# Minibinder variants against a ribbon-helix-helix antitoxin

The target is a ribbon-helix-helix domain protein, the antitoxin component of a toxin-antitoxin system.

Target sequence: MINKNERTVETYKQAGATMRLTKSLINQLVVDISPVLLAKDQDRLLKAMNMIDEVSSHAEDNMFKDHPQLNNHYIDVFYGDVSDEPRNEVDKKIIEMAKEVSDGLFTRKGN

Starting design, an 81-residue minibinder: LKELREAVLSELGKKALEVYEKIKDDPTKAQIFNRLMAQVKGSPDDEQYQDNIFFDIAYIFGAFESMRPLLDEFRRLRRAD

Here is the predicted structure of the unmutated complex.
């Protein structure tokens, strides 16, 4: 874990944006890939989701421990579908940052 | 406090069953739902695990409108404890 003075609110928001994008995609993946999986591989996928969920929950706990002054809107840093309409200013910012993450994947320089 | 969290998880279970009624005619979605609910029922003492699975249900089946207030309440109660 990096030093406490480097675990800024902005650092958490960036991690949350990437996490929310990842979870939105993994949940779509569960629907799309399940028809071509054996039961044991579907179980493996659901287990991988559970492990990611645990990491996300711990990151949220760490954020509120490091920054106990944050209001309740900050529960939207790590949780929420990025395709939903924003419900507050934190949610809006994280959705915007998640879109930037996605765009970055598609705008990689030509190589 | 524990009793309040358990009540919220019970209400999430009821909301999840309402979601199932909307998707049960899709065999792929029904199978995914049933596997997720089996995980909830298989872990009666792990409240954070159950809450995370209810979030997964909300993500996969587009049910945040109905489930989000309860998911928010559970996390609030955990943080207050």
């Amino acid at each position: 874990m990096i030093n406490k003075n480097e675990r800024t609110v902005e650092t958490y928001k960036q991690a949350g944006a990437t996490m929310r994008l990842t979870k939105s995609l993994i949940n779509q993946l569960v629907v799309d890939i399940s028809p071509v999986l054996l039961a044991k591989d579907q179980d493996r996928l659901l287990k991988a989701m559970n492990m990611i969920d645990e990491v996300s929950s711990h990151a949220e706990d760490n954020m509120f421990k490091d920054h106990p002054q944050l209001n309740n809107h900050y529960i939207d840093v790590f949780y929420g579908d990025v395709s939903d309409e924003p419900r507050n200013e934190v949610d809006k910012k994280i959705i915007e940052m998640a879109k930037e993450v996605s765009d970055g994947l598609f705008t990689r320089k030509g190589n | 406090l524990k009793e309040l969290r358990e009540a919220v998880l019970s209400e999430l279970g009821k909301k999840a069953l309402e979601v199932y009624e909307k998707i049960k005619d899709d065999p792929t979605k029904a199978q995914i739902f049933n596997r997720l609910m089996a995980q909830v029922k298989g872990s009666p003492d792990d409240e954070q695990y159950q809450d995370n699975i209810f979030f997964d249900i909300a993500y996969i089946f587009g049910a945040f409108e109905s489930m989000r207030p309860l998911l928010d309440e559970f996390r609030r109660l955990r943080r207050a404890d």

The binder meets the target with three helices. Helix 2 sets I32 against target V30 and S34, and R35 against target Q42, D43 and L46. Helix 3 places F55 on target Y79, D56 on target M49, and Y59 among target K23, N27, G80 and D81. Helix 4 forms salt bridges through R68, D72 and R75, with R79 resting on target F64.

All structures and outcomes here are computed predictions, with no binding experiment behind them. Target residues are always labelled as such, and all others belong to the binder. Each trial is compared with the working design, the best so far, which is initially the starting design.

## Helix 3 and its surroundings

Trial 1 combines L9→A with F55→R and is predicted to be damaging. Position 9, in helix 1, has no consistent target contact in either form. R55 still lies against target Y79, but binder F64 loses touch with target D81. A charge may suit this site poorly, or the smaller alanine may loosen the binder's fold; the pair cannot distinguish the two.

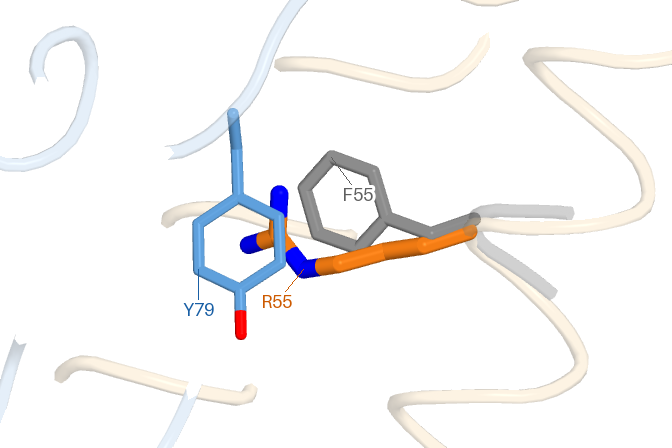
F55→R beside target Y79, with the old side chain in gray, the new one in orange and the target in blue. Each close-up shows one of several predicted models, with close polar atoms joined by dashes; the text follows the consensus of the predictions, so the two can differ.

In trial 2, I53→K and R78→L together are predicted to be severely damaging. Beforehand, I53 only grazes target N50, and R78 in helix 4 only grazes target D61. The variant cannot be placed reliably on the target, and such faint contacts do not explain so large a loss.

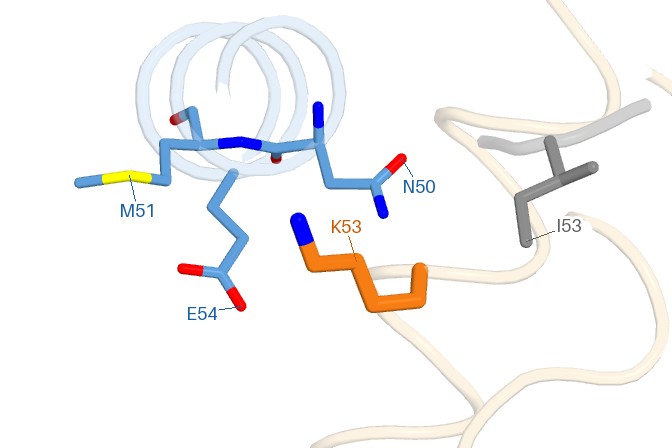
I53→K near target N50, M51 and E54, with the variant overlaid on the earlier design's pose.

Trial 3 makes D56→Y and R68→T, and the prediction is strongly damaging. D56 normally touches target M49 close to the like charge of target D53, while R68 in helix 4 forms a salt bridge with target D76. With both replaced, no dependable binding arrangement emerges, and either mutation could be responsible.

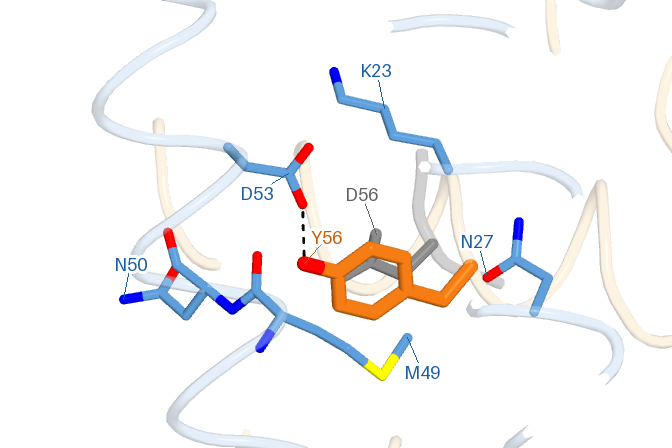
D56→Y among target K23, N27, M49, N50 and D53.

Q31→T and D56→I, paired in trial 4, are also predicted to be severely damaging. Q31 in helix 2 has only a glancing contact with target Q42 to lose. Isoleucine might seem a natural partner for the nonpolar target M49, yet the variant's position on the target becomes uncertain.

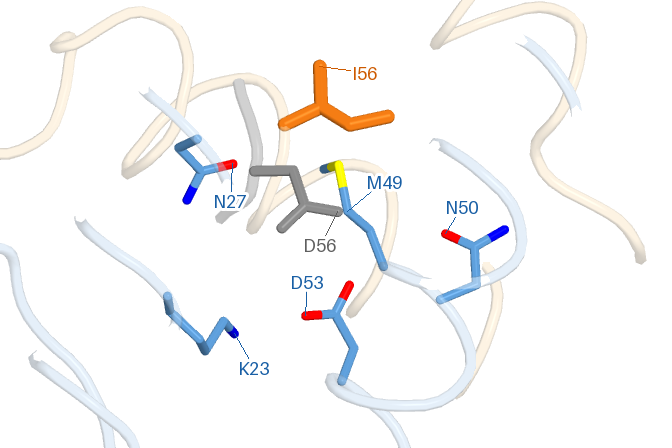
D56→I overlaid on the earlier design's pose, with target K23, N27, M49, N50 and D53.

Trial 5 makes D56→G alone, which is predicted to be strongly damaging. Removing the side chain removes any repulsion from target D53, but also its contact with target M49, and no reliable complex results. The aspartate seems to contribute more than it costs, although glycine could also weaken the helix.

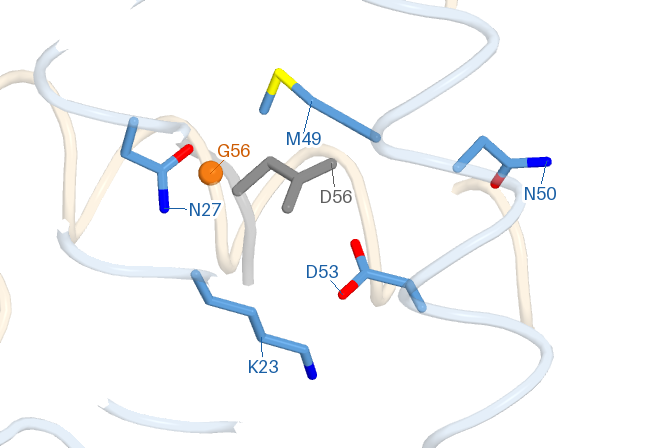
D56→G with target K23, N27, M49, N50 and D53.

D56→W, in trial 6, is likewise predicted to be severely damaging. A large ring in place of the aspartate leaves the binder without a credible docked position. Since both deleting and enlarging the side chain fare badly, the site probably prefers aspartate's particular size and charge. The starting design remains the working design.

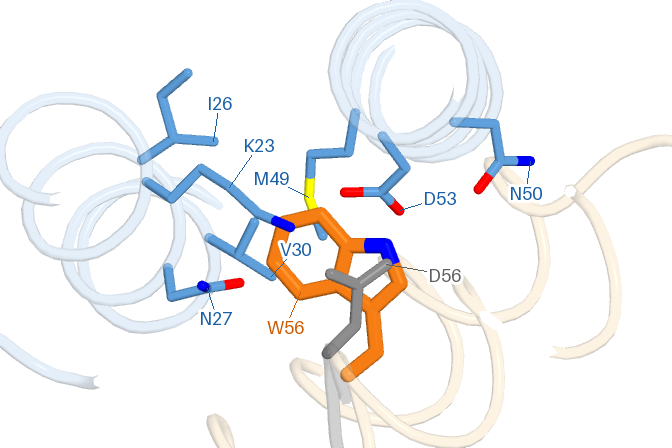
D56→W overlaid on the earlier design's pose, among target K23, I26, N27, V30, M49, N50 and D53.

## The flanking helices and the patch around target Y79

Trial 7 joins F55→M to R79→Q, and the pair is predicted to be tolerated, with no real change. M55 keeps the contact with target Y79 and reaches target K23. Q79 stays on target F64 and hydrogen-bonds to target D61 instead of target N72. Binder F64 and L71 also gain contact with target Y79, but the added contacts bring no net benefit.

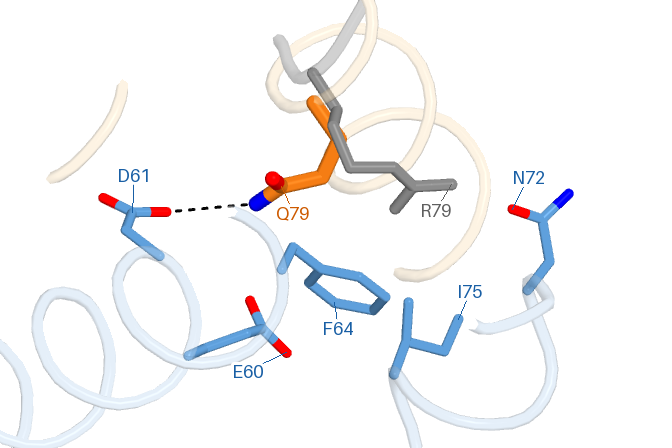
R79→Q beside target E60, D61, F64, N72 and I75.

For R35→L with Y49→S, trial 8, the prediction is neutral. L35 rests on target Q42 and L46, giving up arginine's hydrogen bond and its salt bridge to target D43. S49 in helix 3 loses the hydrogen bond to target N50. Meanwhile Q31 bonds to target Q42 and L36 meets target L46, which may offset the losses.

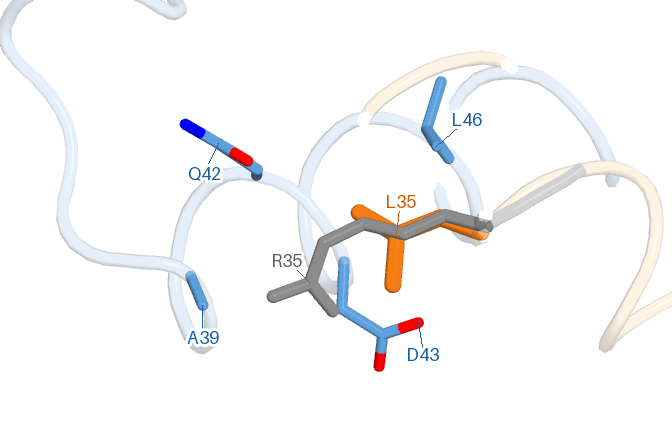
R35→L with target A39, Q42, D43 and L46.

Trial 9, L36→F, is predicted to be tolerated without gain. Leucine only brushes target L46, whereas the larger ring settles against target L46 and M49. There appears to be room here beside helix 2, but filling it earns nothing.

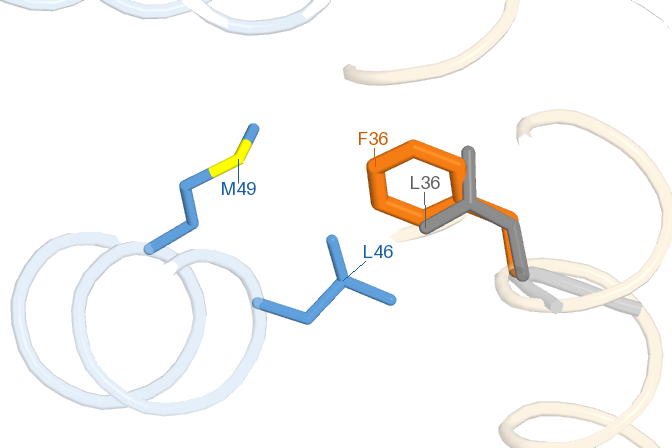
L36→F next to target L46 and M49.

Trial 10 changes helix 4 with R75→K and R79→A, a combination predicted to be damaging. K75 preserves the salt bridge to target E60 and the contact with target Y79, and also touches target I75, which D72 now leaves. A79 no longer reaches target F64 or N72. That loss is a plausible cause, though neither mutation is isolated.

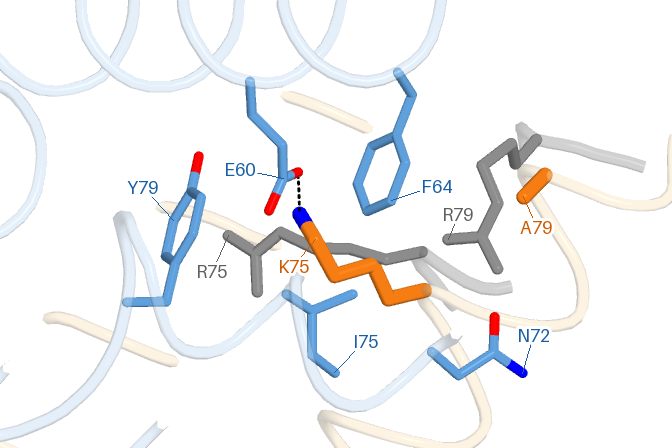
R75→K and R79→A with target E60, F64, N72, I75 and Y79.

On its own in trial 11, R79→F is predicted to be neutral. The ring gives up the hydrogen bond to target N72 but lies against target E60 and F64, and Q31 gains a hydrogen bond to target Q42. As with glutamine, this suggests that reaching target F64 matters more than carrying a positive charge.

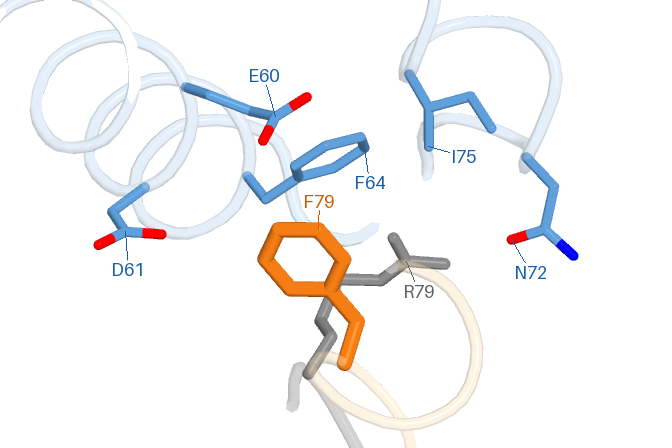
R79→F among target E60, D61, F64, N72 and I75.

F55→Y is predicted to be tolerated in trial 12, making little difference. Either aromatic ring leans on target Y79, and the added hydroxyl finds no new partner on the target.

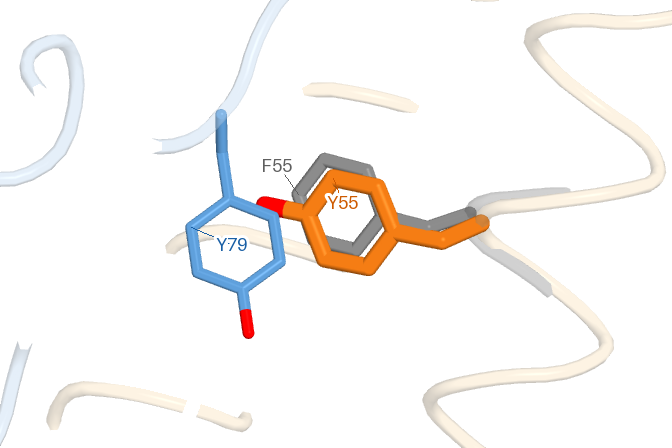
F55→Y beside target Y79.

Trial 13 makes I32→L, with a neutral prediction. Leucine keeps target V30 and trades target S34 for target L46, while I60 loses its own contact with target V30. This largely nonpolar patch seems to accept either branching pattern.

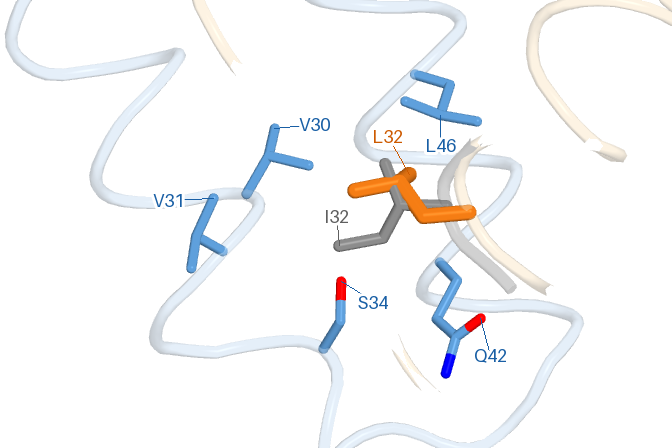
I32→L with target V30, V31, S34, Q42 and L46.

In trial 14, Q39→N is predicted to be tolerated, with no advantage. Glutamine only skims target L46 and N50, so little is lost when the shorter amide falls out of reach, and L36 closes up to target L46. None of the mutations so far is carried forward.

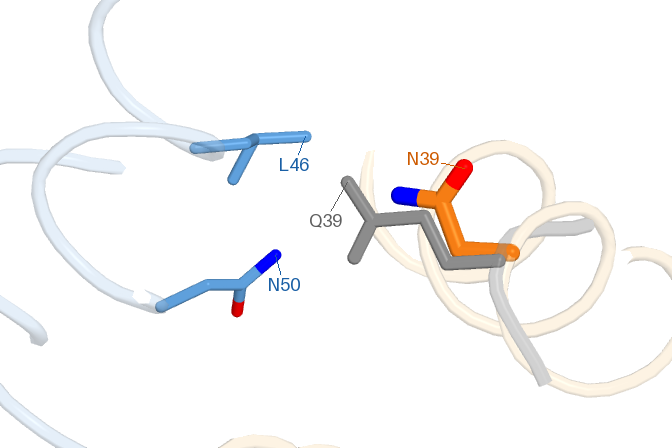
Q39→N near target L46 and N50.

## Helix 3 opposite target K23 and N27

Trial 15 makes Y59→G, which is predicted to be strongly advantageous. Tyrosine touches target K23, N27, G80 and D81 and hydrogen-bonds to the backbone of target G80. Glycine retains only a faint contact with target N27, while L36 gains contact with target L46. The lost contacts would suggest the opposite result; one inference is that the bulky ring crowds this spot and hinders the seating of the rest of the interface. The Y59→G variant becomes the working design.

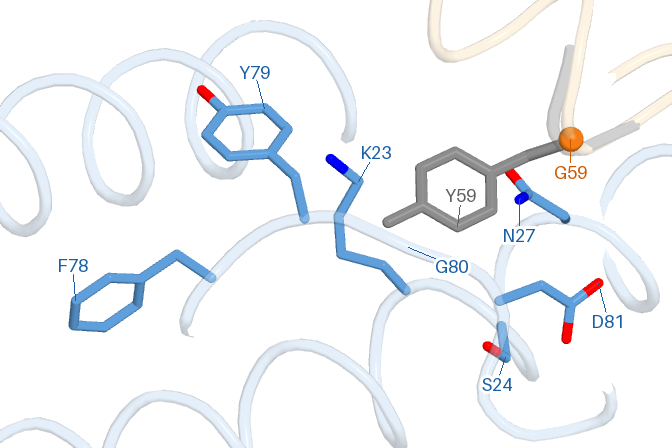
Y59→G among target K23, S24, N27, F78, Y79, G80 and D81.

On this background, trial 16 introduces D56→L and is predicted to be severely damaging. In the working design, D56 now forms a salt bridge with target K23. Leucine touches target M49, N50 and D53 but cannot pair with that charge. Elsewhere, I32 leaves target S34, Q48 leaves target S57, and Y49 loses its hydrogen bond to target N50. A need for a compact acid near target K23 would fit every replacement tried at position 56.

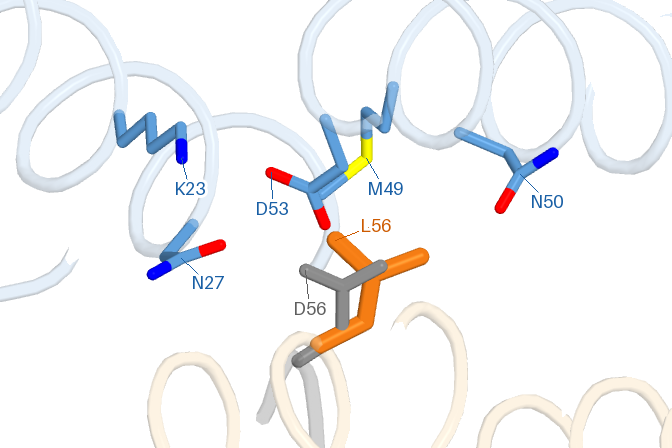
D56→L with target K23, N27, M49, N50 and D53.

## The C-terminal part of helix 4 and position 49

Trial 17 pairs R78→N with R79→Y, and the result is predicted to be neutral. R78 forms a salt bridge with target D61 in the working design, and asparagine keeps no lasting contact. The new tyrosine stays on target F64 and hydrogen-bonds to target E60 and D61 in place of target N72. R68 gains a salt bridge to target D84 and R76 meets target I75, while I32 loses target V31. The pair is not kept.

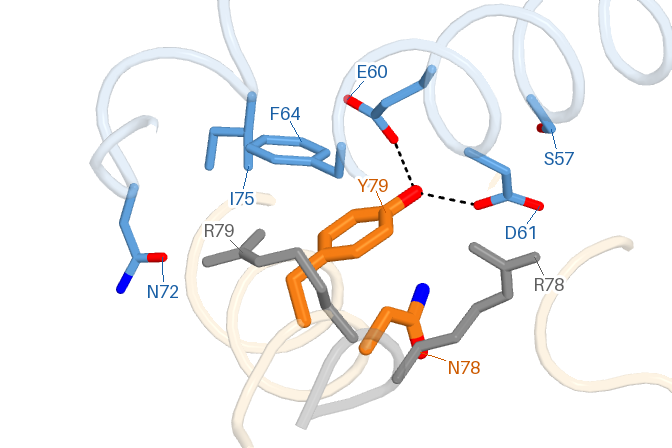
R78→N and R79→Y with target S57, E60, D61, F64, N72 and I75.

R78→A alone, in trial 18, is predicted to be strongly damaging. Alanine cannot form the salt bridge to target D61, and the binder can no longer be positioned with confidence. Trial 17 loses the same bridge without harm, perhaps because its tyrosine takes over the bonding to target D61. That compensation remains an inference, since asparagine is not tested alone.

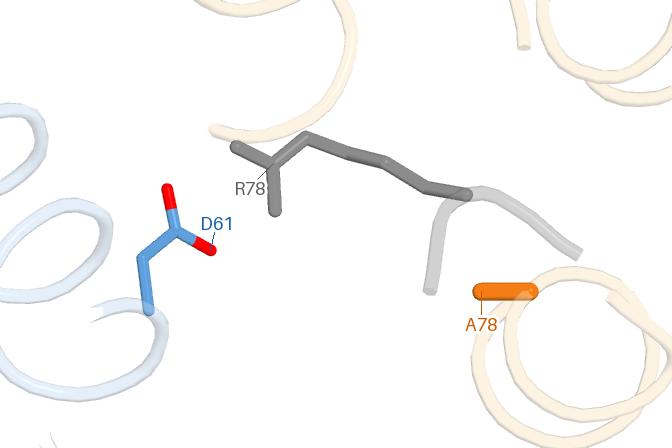
R78→A near target D61, with the variant overlaid on the earlier design's pose.

Trial 19 combines Y49→K and R76→I, which together are predicted to be advantageous. K49 still touches target N50, without the hydrogen bond. I76 keeps the contact with target N72 and adds target I75, a good nonpolar match. R35 also settles against target Q42 and R79 hydrogen-bonds to the backbone of target P68, although R68 comes near the like charge of target R20. Closer packing along helix 4 may help, but neither mutation can be credited separately. Both enter the working design.

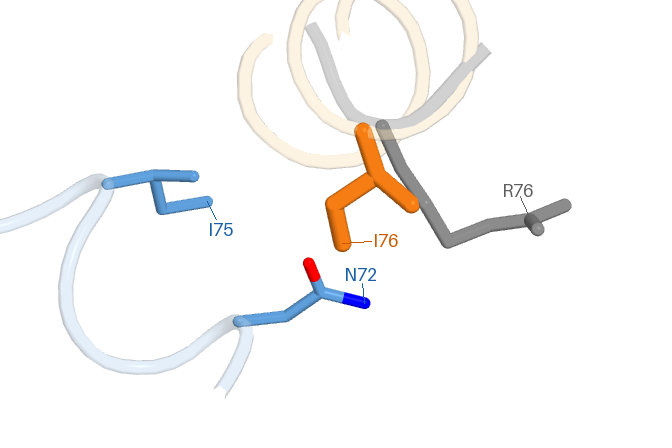
R76→I beside target N72 and I75.

## The interface as a whole

The best design carries Y49→K, Y59→G and R76→I. Together they are predicted to be strongly advantageous over the start, and the interface is modelled with confidence.

Final design: LKELREAVLSELGKKALEVYEKIKDDPTKAQIFNRLMAQVKGSPDDEQKQDNIFFDIAGIFGAFESMRPLLDEFRILRRAD

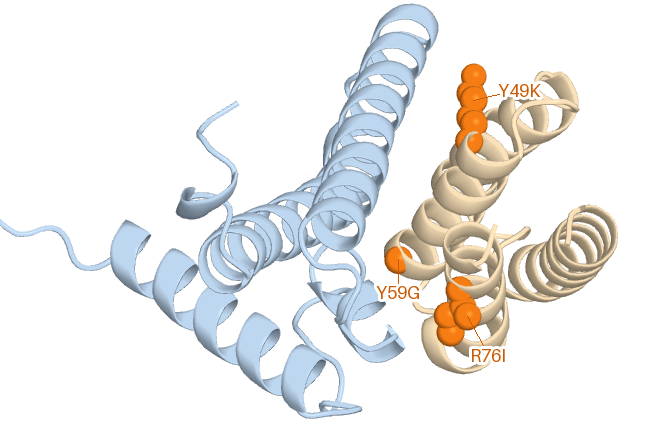
The whole final complex, with the target in pale blue, the binder in pale orange and the side chains that differ from the start as orange spheres.

On helix 3, the predictions favor aspartate at position 56, paired with target K23 despite the nearby target D53. At position 59 they strongly favor glycine over tyrosine, which suggests that the target wants space there, though other small residues are untested. Position 55 covers target Y79 with phenylalanine or tyrosine, and methionine is tolerated within a pair of mutations.

On helix 4, they favor a polar partner for target D61, supplied by R78, and a side chain at position 79 long enough to reach target F64, whether arginine, glutamine or an aromatic. Isoleucine at 76 is favored in company with lysine at 49. The best design also keeps the salt bridges from R68, D72 and R75 to target D76, R87 and E60 respectively, although their individual worth is not isolated. Helix 2 is more permissive, accepting several nonpolar side chains against target V30 and L46.

The changes to avoid, by these predictions, are replacing D56 with glycine or a hydrophobic residue, restoring the large ring at 59, and trimming R78 with nothing else to engage target D61. Arginine at 55 and alanine at 79 also deserve caution, though each appears only as half of a damaging pair.